# Tuning a minibinder against a cyanobacterial carbonic anhydrase

The target was a carbonic anhydrase from Cyanobacteriota, an enzyme that interconverts carbon dioxide and bicarbonate. Its binding site spanned helices, strands and loops, mixing hydrophobic, polar and charged side chains.

Target sequence: MIEDIFMPIKRIISGLNDFQQNYFKAHQDLFQRLSRGQTPEILFITCCDSRIAPNLLTQTEPGEIFIIRNIGNIIPPYGTLNSSEGAGIEYAVQALNIKEIIICGHSLCGSIKGLLQLQNLYDQMPLVYDWLKVYGESIRRIIGENYSEYSGEELLSIATQTNVLNQIANLETYPVVRSRLHAGKLHLHAWVYEIETGRILAYDVKQNQFVPLEQEPFPVPDLLAIINPS

Starting minibinder, 80 residues: QYEDLTEEERYELERIKEFIIYLMLKIARKYPEGKEILPEAKRLYQEYLENAKDPEKRREILEQIAEAKERVKKLKKEKQ

Backbone model:
């Protein structure tokens, strides 16, 4: 807090007023449509880290993306009992017919740092420890067996990329995901958001590496083409 | 099919997944042989998911993975 007499909740309440008076009033048609249902085409899976704001990052409105967030952007394999992530994926694919799934990790991830120093978590955060121990085992094995020469921020980046690819592979254990992939009706995307630059690194299958995602301006619709479609 | 796997079968599947991720991040972009091994490993992962309950196919898949891992070890030694 900047001042001792201010409570953080008051900042949130003030923001609700601004939302009602400005954004909501200016977009009433949107919210009227949203009251009848949602039709997102994107499932966005990312970390709980407060520095990640999916709608802000992608410049999307309410209703455009379906969002799942947790510690470390982890997807348990299919068949994990009582998985919130599993239920969310099933709903997005089966009920909402989403077309794209993005798994977006991020730089400077506290969860990945914790995974690399797992013993340091047990005393203070036993639930985070259990979560990362169970679902991070493959990342630790890959790192320990193949990247022992790396340390520091380089290792953190490698582990971050490893984690995203691990979750992509876990998505493929879901029958509804596999079926839609086979039919060509679903596509998966492996991203890492760089907090320090605002860039997205995306896994490129042809190059077999994470590379900067090309970010071209959204084309302004040609009014004549809209009126007279081909 | 995943939900029907035993604990041992899931363990084996996880090891194949780990090998694929390692290939994607370290081997495939650097070596021409890695470009051949990666698609093979991905195919074997999918075949395991579909055929783990057939003991003969399961054994054959694991043998092919072991052979692929040996090919990677040879590539790494030649680099050194």
């Amino acid at each position: 807090m900047i001042e001792d007499i201010f409570m953080p909740i008051k900042r949130i309440i003030s923001g609700l007023n601004d939302f009602q008076q400005n954004y909501f009033k200016a977009h009433q048609d949107l919210f009227q449509r949203l009251s009848r249902g949602q039709t997102p085409e994107i499932l966005f899976i990312t970390c709980c880290d407060s520095r990640i704001a999916p709608n802000l990052l992608t410049q999307t409105e309410p209703g455009e993306i379906f969002i799942i967030r947790n510690i470390g952007n982890i997807i348990p394999p299919y068949g994990t009992l009582n998985s919130s992530e599993g239920a969310g994926i099933e709903y997005a694919v089966q009920a909402l017919n989403i077309k794209e799934i993005i798994i977006c990790g991020h730089s400077l991830c506290g969860s990945i740092k914790g995974l690399l120093q797992l013993q340091n978590l047990y005393d203070q955060m036993p639930l985070v420890y259990d979560w990362l121990k169970v679902y991070g085992e493959s990342i630790r094995r890959i790192i320990g067996e193949n990247y022992s020469e790396y340390s520091g921020e380089e290792l953190l980046s490698i582990a971050t990329q490893t984690n995203v690819l691990n979750q992509i592979a876990n998505l493929e254990t879901y029958p509804v995901v596999r079926s839609r992939l086979h039919a060509g009706k679903l596509h998966l995307h492996a991203w890492v958001y760089e907090i320090e630059t605002g860039r997205i690194l995306a896994y490129d299958v042809k190059q077999n590496q994470f590379v900067p995602l090309e970010q071209e301006p959204f084309p302004v619709p040609d009014l004549l083409a809209i009126i007279n479609p081909s | 099919q995943y939900e029907d796997l035993t604990e041992e079968e899931r363990y084996e599947l996880e090891r194949i997944k780990e090998f694929i991720i390692y290939l994607m991040l370290k081997i495939a972009r650097k070596y021409p042989e890695g470009k051949e091994i990666l698609p093979e490993a991905k195919r074997l992962y999918q075949e395991y998911l579909e055929n783990a309950k057939d003991p003969e196919k399961r054994r054959e898949i694991l043998e092919q993975i072991a052979e692929a891992k040996e090919r990677v070890k040879k590539l790494k030694k030649e680099k050194q």

Each step mutated the incumbent, the best binder so far, and ranked the variant against it. All structures and outcomes were computed, and none was confirmed by experiment.

## Step 1: Y11E

Y11E was predicted to weaken binding greatly. Tyr11, on binder helix 1, only grazed target Arg141. Glutamate might have paired with that arginine, but the variant could not be placed reliably, and so marginal a contact did not explain the loss.

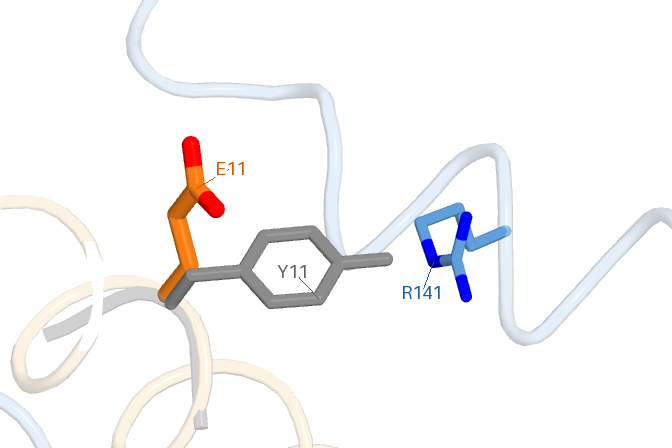
Y11E overlaid on the incumbent's pose near target Arg141, with the old side chain gray, the new one orange and target residues blue. Here and below, any dashes link polar atoms that lie close in one sampled model; the text counts only contacts that most of the models share.

## Step 2: Y2Q/E14P/L49D

Y2Q/E14P/L49D was also predicted to weaken binding sharply. Binder Tyr2 had rested against target Pro77, Tyr78 and Thr173, binder Glu14 had hydrogen-bonded to target Ser138, and binder Leu49 had touched target Arg178. No dependable pose emerged. Proline may have disrupted helix 1, but its effect was not isolated.

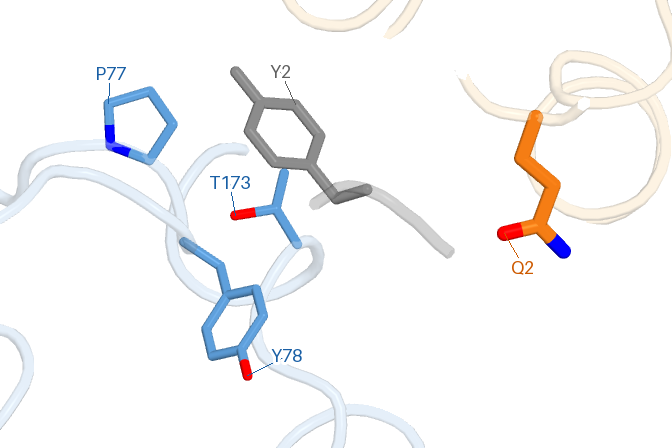
Y2Q overlaid on the incumbent's pose near target Pro77, Tyr78 and Thr173.

## Step 3: K17V

K17V severely weakened predicted binding. From helix 1, binder Lys17 had hydrogen-bonded to target Asn166 and Asn170 and lain against Ala169. The variant's placement was uncertain, but a short, branched valine cannot supply those side-chain bonds, which probably contributed.

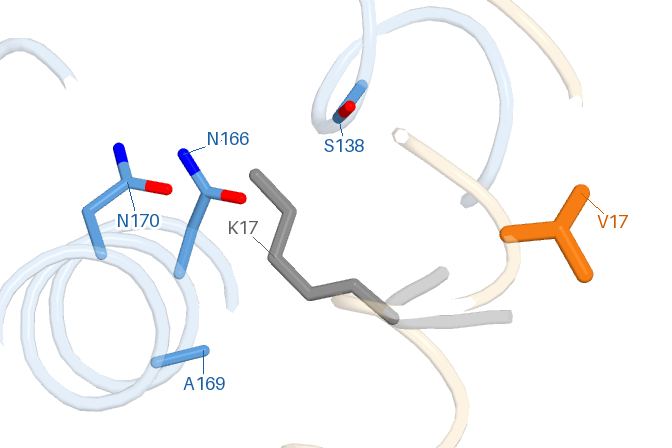
K17V overlaid on the incumbent's pose near target Asn166, Ala169 and Asn170.

## Step 4: L49R

L49R was predicted to strengthen binding and was kept. On helix 2, binder Arg49 retained leucine's contact with target Arg178 and hydrogen-bonded to the target backbone at Glu172 and Thr173. Binder Lys35 also gained a bond to target Asn208. These additions apparently outweighed repulsion between the two arginines.

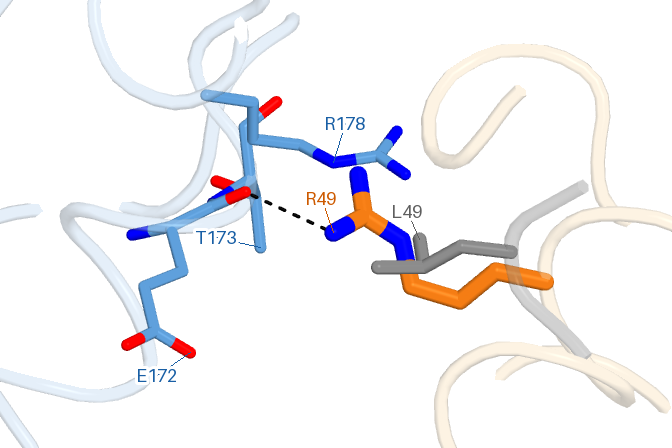
L49R beside target Glu172, Thr173 and Arg178.

## Step 5: P39E

P39E strengthened predicted binding further and joined the incumbent. Neither side chain made a lasting target contact, so removing proline may have helped indirectly by regularizing helix 2. Binder Lys17, Ile20 and Met24 gained packing against the target loop bearing Leu223 and Leu224, although some contacts elsewhere disappeared.

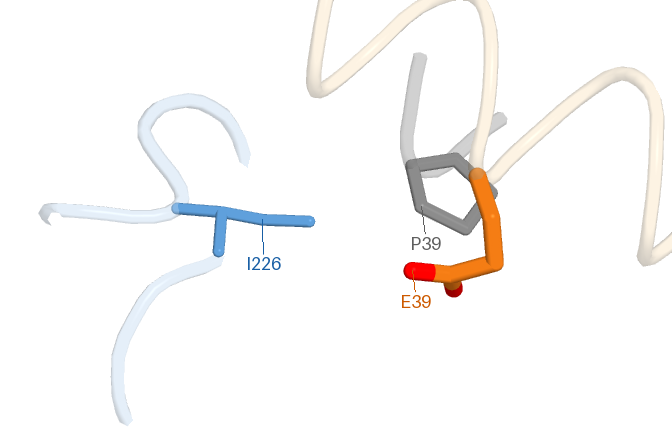
P39E shown with target Ile226.

## Step 6: K17N/E18Q/M24W

With K17N/E18Q/M24W, binding was predicted to weaken greatly, and no reliable pose remained. The mutations shortened binder Lys17, neutralized binder Glu18, which had formed a salt bridge with target Arg141, and enlarged binder Met24 beside target Leu165, Tyr203 and Leu223. Lost reach, lost charge or crowding could each have mattered.

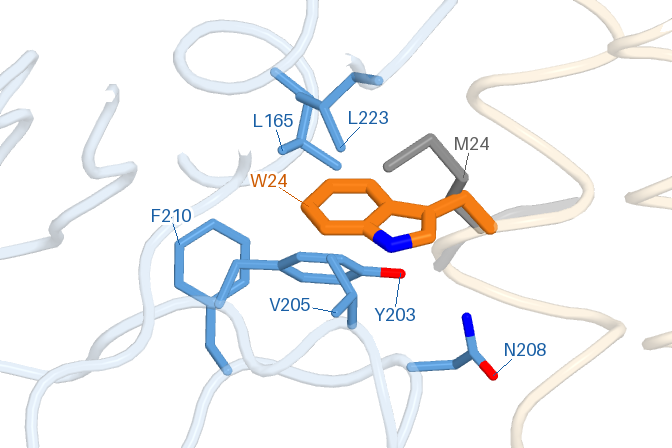
M24W overlaid on the incumbent's pose near target Leu165, Tyr203 and Leu223.

## Step 7: M24N/K26L/R29K

M24N/K26L/R29K was predicted to weaken binding substantially. Binder Asn24 hydrogen-bonded to target Tyr203 and Asn208 but lacked methionine's packing against Leu165 and Leu223. Binder Leu26 lost the bond to target Tyr150, while binder Lys29 bonded to target Gln209 and left Asn208. Reduced packing was a plausible cause, though no single mutation could be blamed.

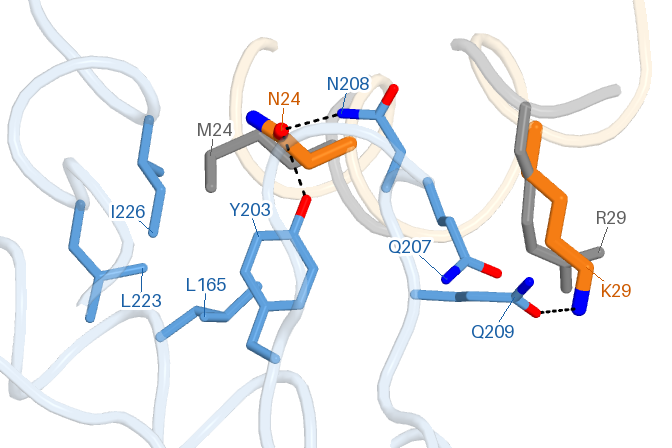
M24N and R29K among target Leu165, Tyr203, Asn208 and Gln209.

## Step 8: Y11E

Y11E, now alongside L49R/P39E, left predicted binding about the same and was not kept. Binder Glu11 turned a glancing contact with target Arg141 into a salt bridge. The contrast with step 1 showed how much an outcome could depend on the surrounding sequence.

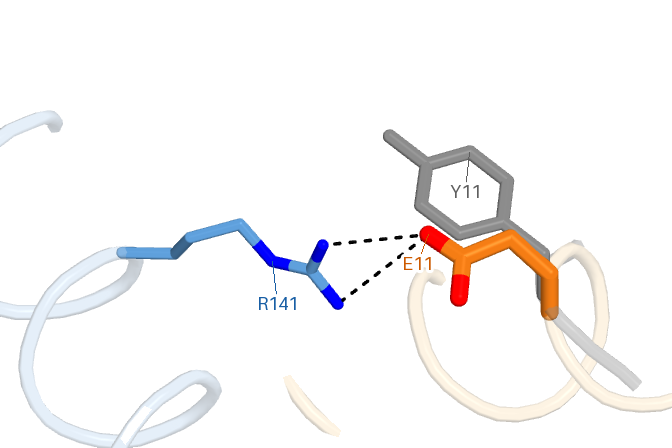
Y11E beside target Arg141.

## Step 9: E18N

E18N was predicted to weaken binding severely. On helix 1, binder Glu18 had hydrogen-bonded to target Ser138, paired with Arg141 and packed against Ile142. The variant had no trustworthy pose, suggesting that shorter, neutral asparagine could not sustain this network in the incumbent's setting.

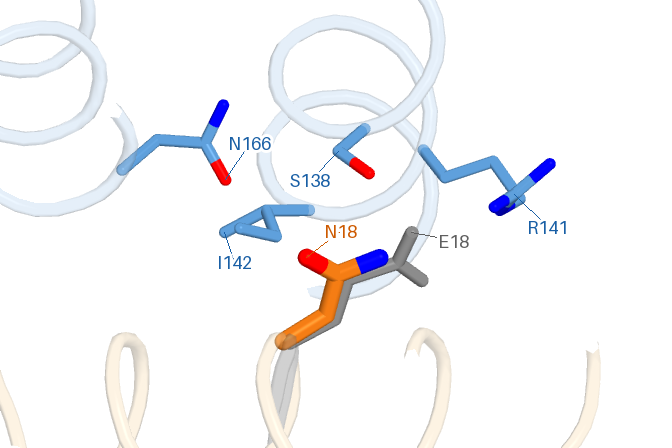
E18N overlaid on the incumbent's pose near target Ser138, Arg141 and Ile142.

## Step 10: K42Y

K42Y made little difference to predicted binding, so the incumbent stood. Binder Lys42, on helix 2, had only brushed target Leu223 and Leu224, whereas tyrosine packed against both and bonded to the Leu224 backbone. Binder Lys17 lost its own contact with target Leu224, perhaps offsetting the gain.

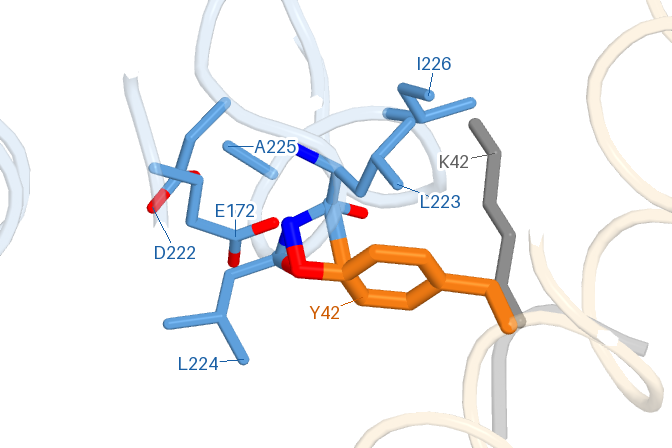
K42Y near target Leu223, Leu224 and Ile226.

## Step 11: Y11D

Y11D left predicted binding essentially unchanged and was set aside. Like glutamate in step 8, binder Asp11 formed a salt bridge with target Arg141. Surface ion pairs often barely repay the cost of shedding water, which may have applied here.

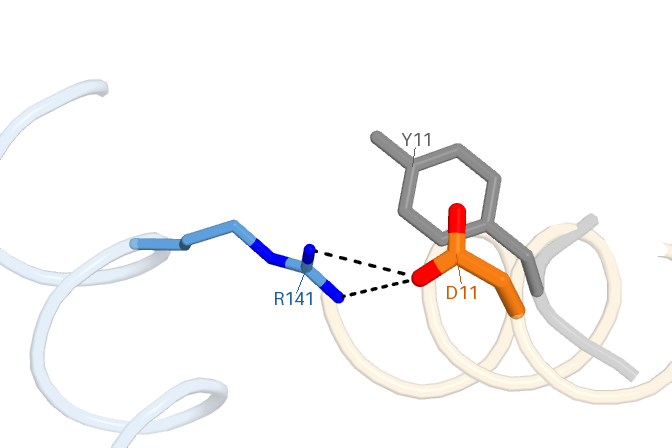
Y11D beside target Arg141.

## Step 12: E18N/Y22E/K26Y

Predicted binding held roughly steady with E18N/Y22E/K26Y, which was not retained. Binder Asn18 kept the bond to target Ser138 but lost Arg141. Binder Glu22 bonded to target Asn146, close to the like-charged Glu145. Binder Tyr26 packed against target Ile142, Asn146, Tyr150 and Ile158 and bonded to Thr162. Together, the two added mutations apparently compensated for E18N.

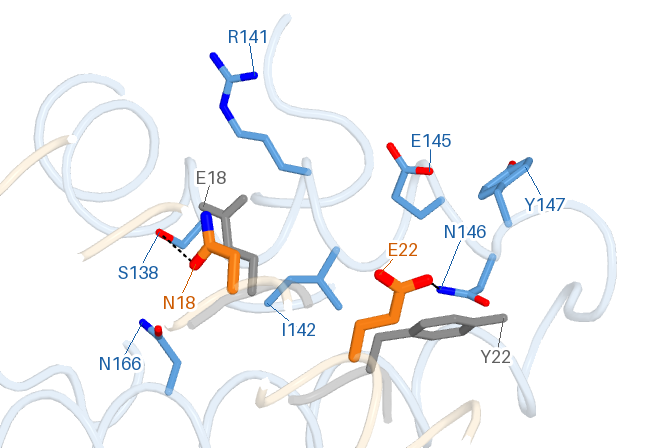
E18N and Y22E near target Ser138, Arg141, Glu145 and Asn146.

## Step 13: M24N

M24N alone was predicted to leave binding about level and was not kept. Binder Asn24 gave up contacts with target Leu165 and Leu223 but added hydrogen bonding to Tyr203, apparently an even trade. The loss in step 7 therefore seemed to require K26L, R29K or both, possibly in concert with M24N.

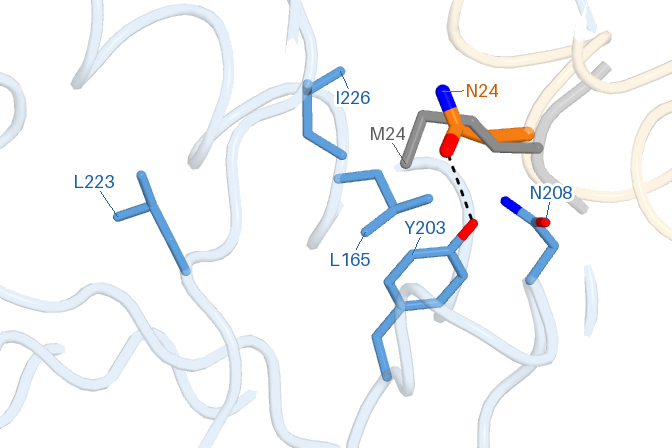
M24N near target Leu165, Tyr203 and Leu223.

## Step 14: K26D

K26D was predicted to strengthen binding and entered the incumbent. On helix 1, binder Asp26 stayed against target Tyr147 and hydrogen-bonded to it, replacing lysine's bond to target Tyr150. A short carboxylate may have suited that tyrosine while sacrificing less flexibility on binding.

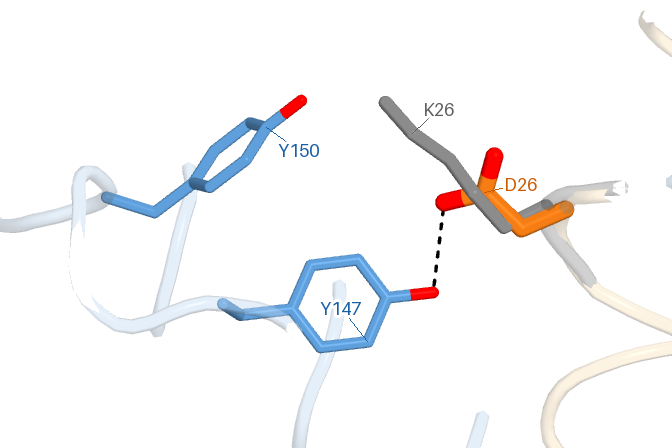
K26D beside target Tyr147 and Tyr150.

## Step 15: D26K/R29Y/L38Y

D26K/R29Y/L38Y greatly weakened predicted binding. Binder Lys26 bonded to target Tyr150 again and paired with Glu149. Binder Tyr29 preserved packing against target Asn208 and Gln209, and binder Tyr38, like leucine, scarcely reached target Asn208. Reversing step 14 probably contributed, but the contacts did not explain the size of the loss.

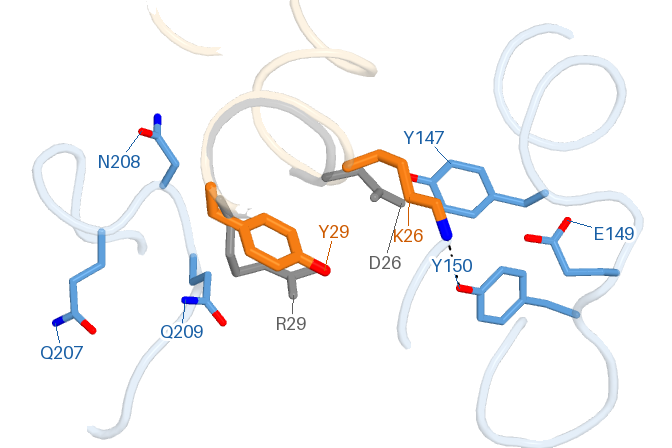
R29Y and D26K near target Tyr147, Glu149, Tyr150, Asn208 and Gln209.

## Step 16: Q1G

Q1G had no appreciable effect on predicted binding and was dropped. Neither residue at the binder's N terminus engaged the target steadily, and added packing by neighboring binder Tyr2 brought no evident benefit.

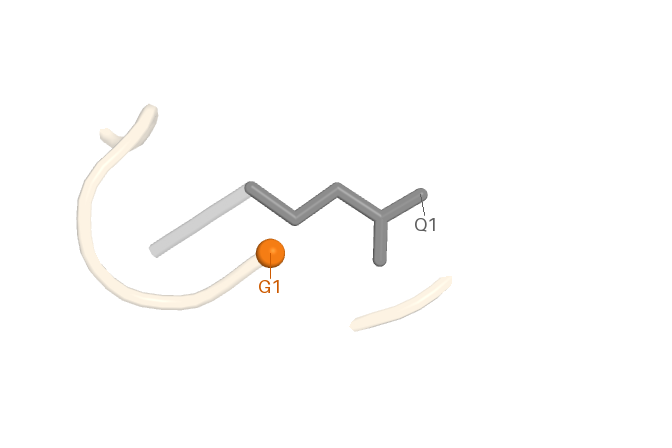
Q1G, with no target residue near enough to draw.

## Step 17: E3Y/Y11E/R49L

E3Y/Y11E/R49L was predicted to strengthen binding, and all three mutations were kept. In the binder's N-terminal loop, Tyr3 packed against target Tyr78, where glutamate no longer made steady contact. Binder Glu11 paired with target Arg141, and restoring binder Leu49 removed a positive charge near target Arg178. Binder Arg49 had by then lost its backbone bonds from step 4, perhaps making it dispensable. The individual contributions remained unresolved.

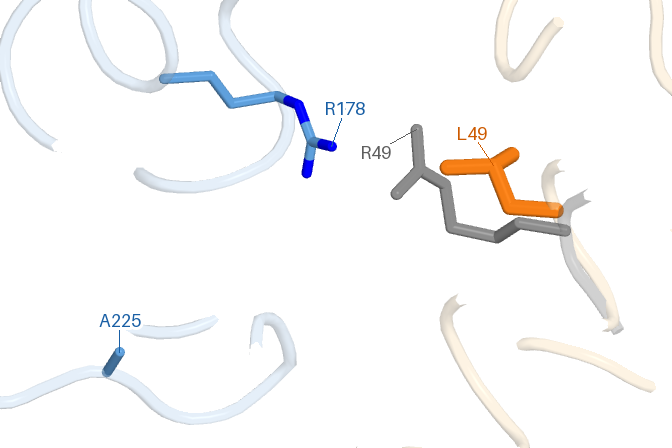
R49L near target Arg178 and Ala225.

## Step 18: L38H

L38H left predicted binding much as it was, and the incumbent remained. On helix 2, histidine skimmed target Asn208 just as leucine had. A new hydrogen bond from binder Lys42 to target Ser230 gave no clear advantage.

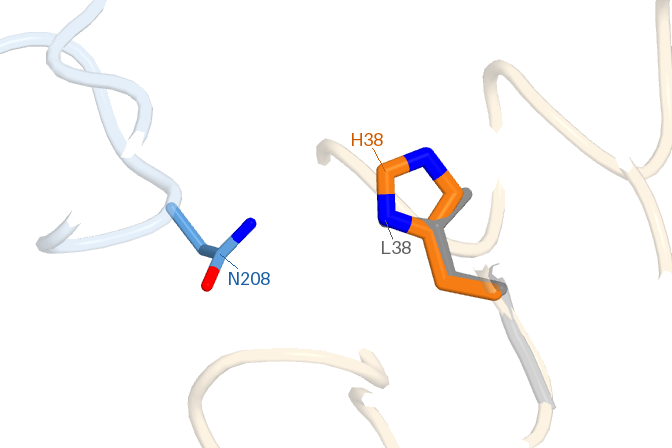
L38H beside target Asn208.

## What the predictions favored

The step 17 variant ranked best overall and was predicted to bind far more strongly than the start, from which it differed by E3Y/Y11E/K26D/P39E.

Final sequence: QYYDLTEEEREELERIKEFIIYLMLDIARKYPEGKEILEEAKRLYQEYLENAKDPEKRREILEQIAEAKERVKKLKKEKQ

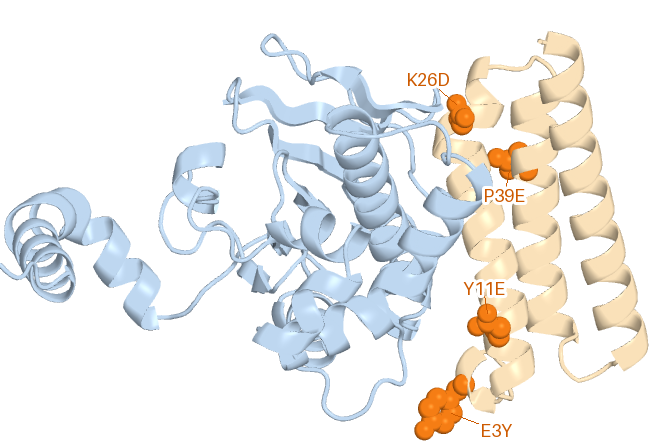
The final complex, with the target pale blue, the binder pale orange and side chains that differ from the start as orange spheres.

Binder helix 1 carried most of the modelled interface. The predictions favored a long hydrogen-bond donor, binder Lys17, facing target Asn166, and a long acid, binder Glu18, facing target Ser138 and Arg141. Hydrophobic binder Ile21 and Leu25 lay against target Leu165, though neither was varied. Binder position 24 accepted methionine or asparagine against target Tyr203, while aspartate was preferred to lysine at position 26, beside target Tyr147.

Around this center, the predictions favored glutamate over proline at binder position 39. They also favored, as a group, an aromatic residue at binder position 3, an acid at 11 and leucine at 49.

They argued against valine at binder position 17, against replacing Glu18 with asparagine without compensation and, less certainly, against proline in helix 1. Replacing binder Arg29 also warranted caution, since both combinations that did so were predicted to weaken binding greatly.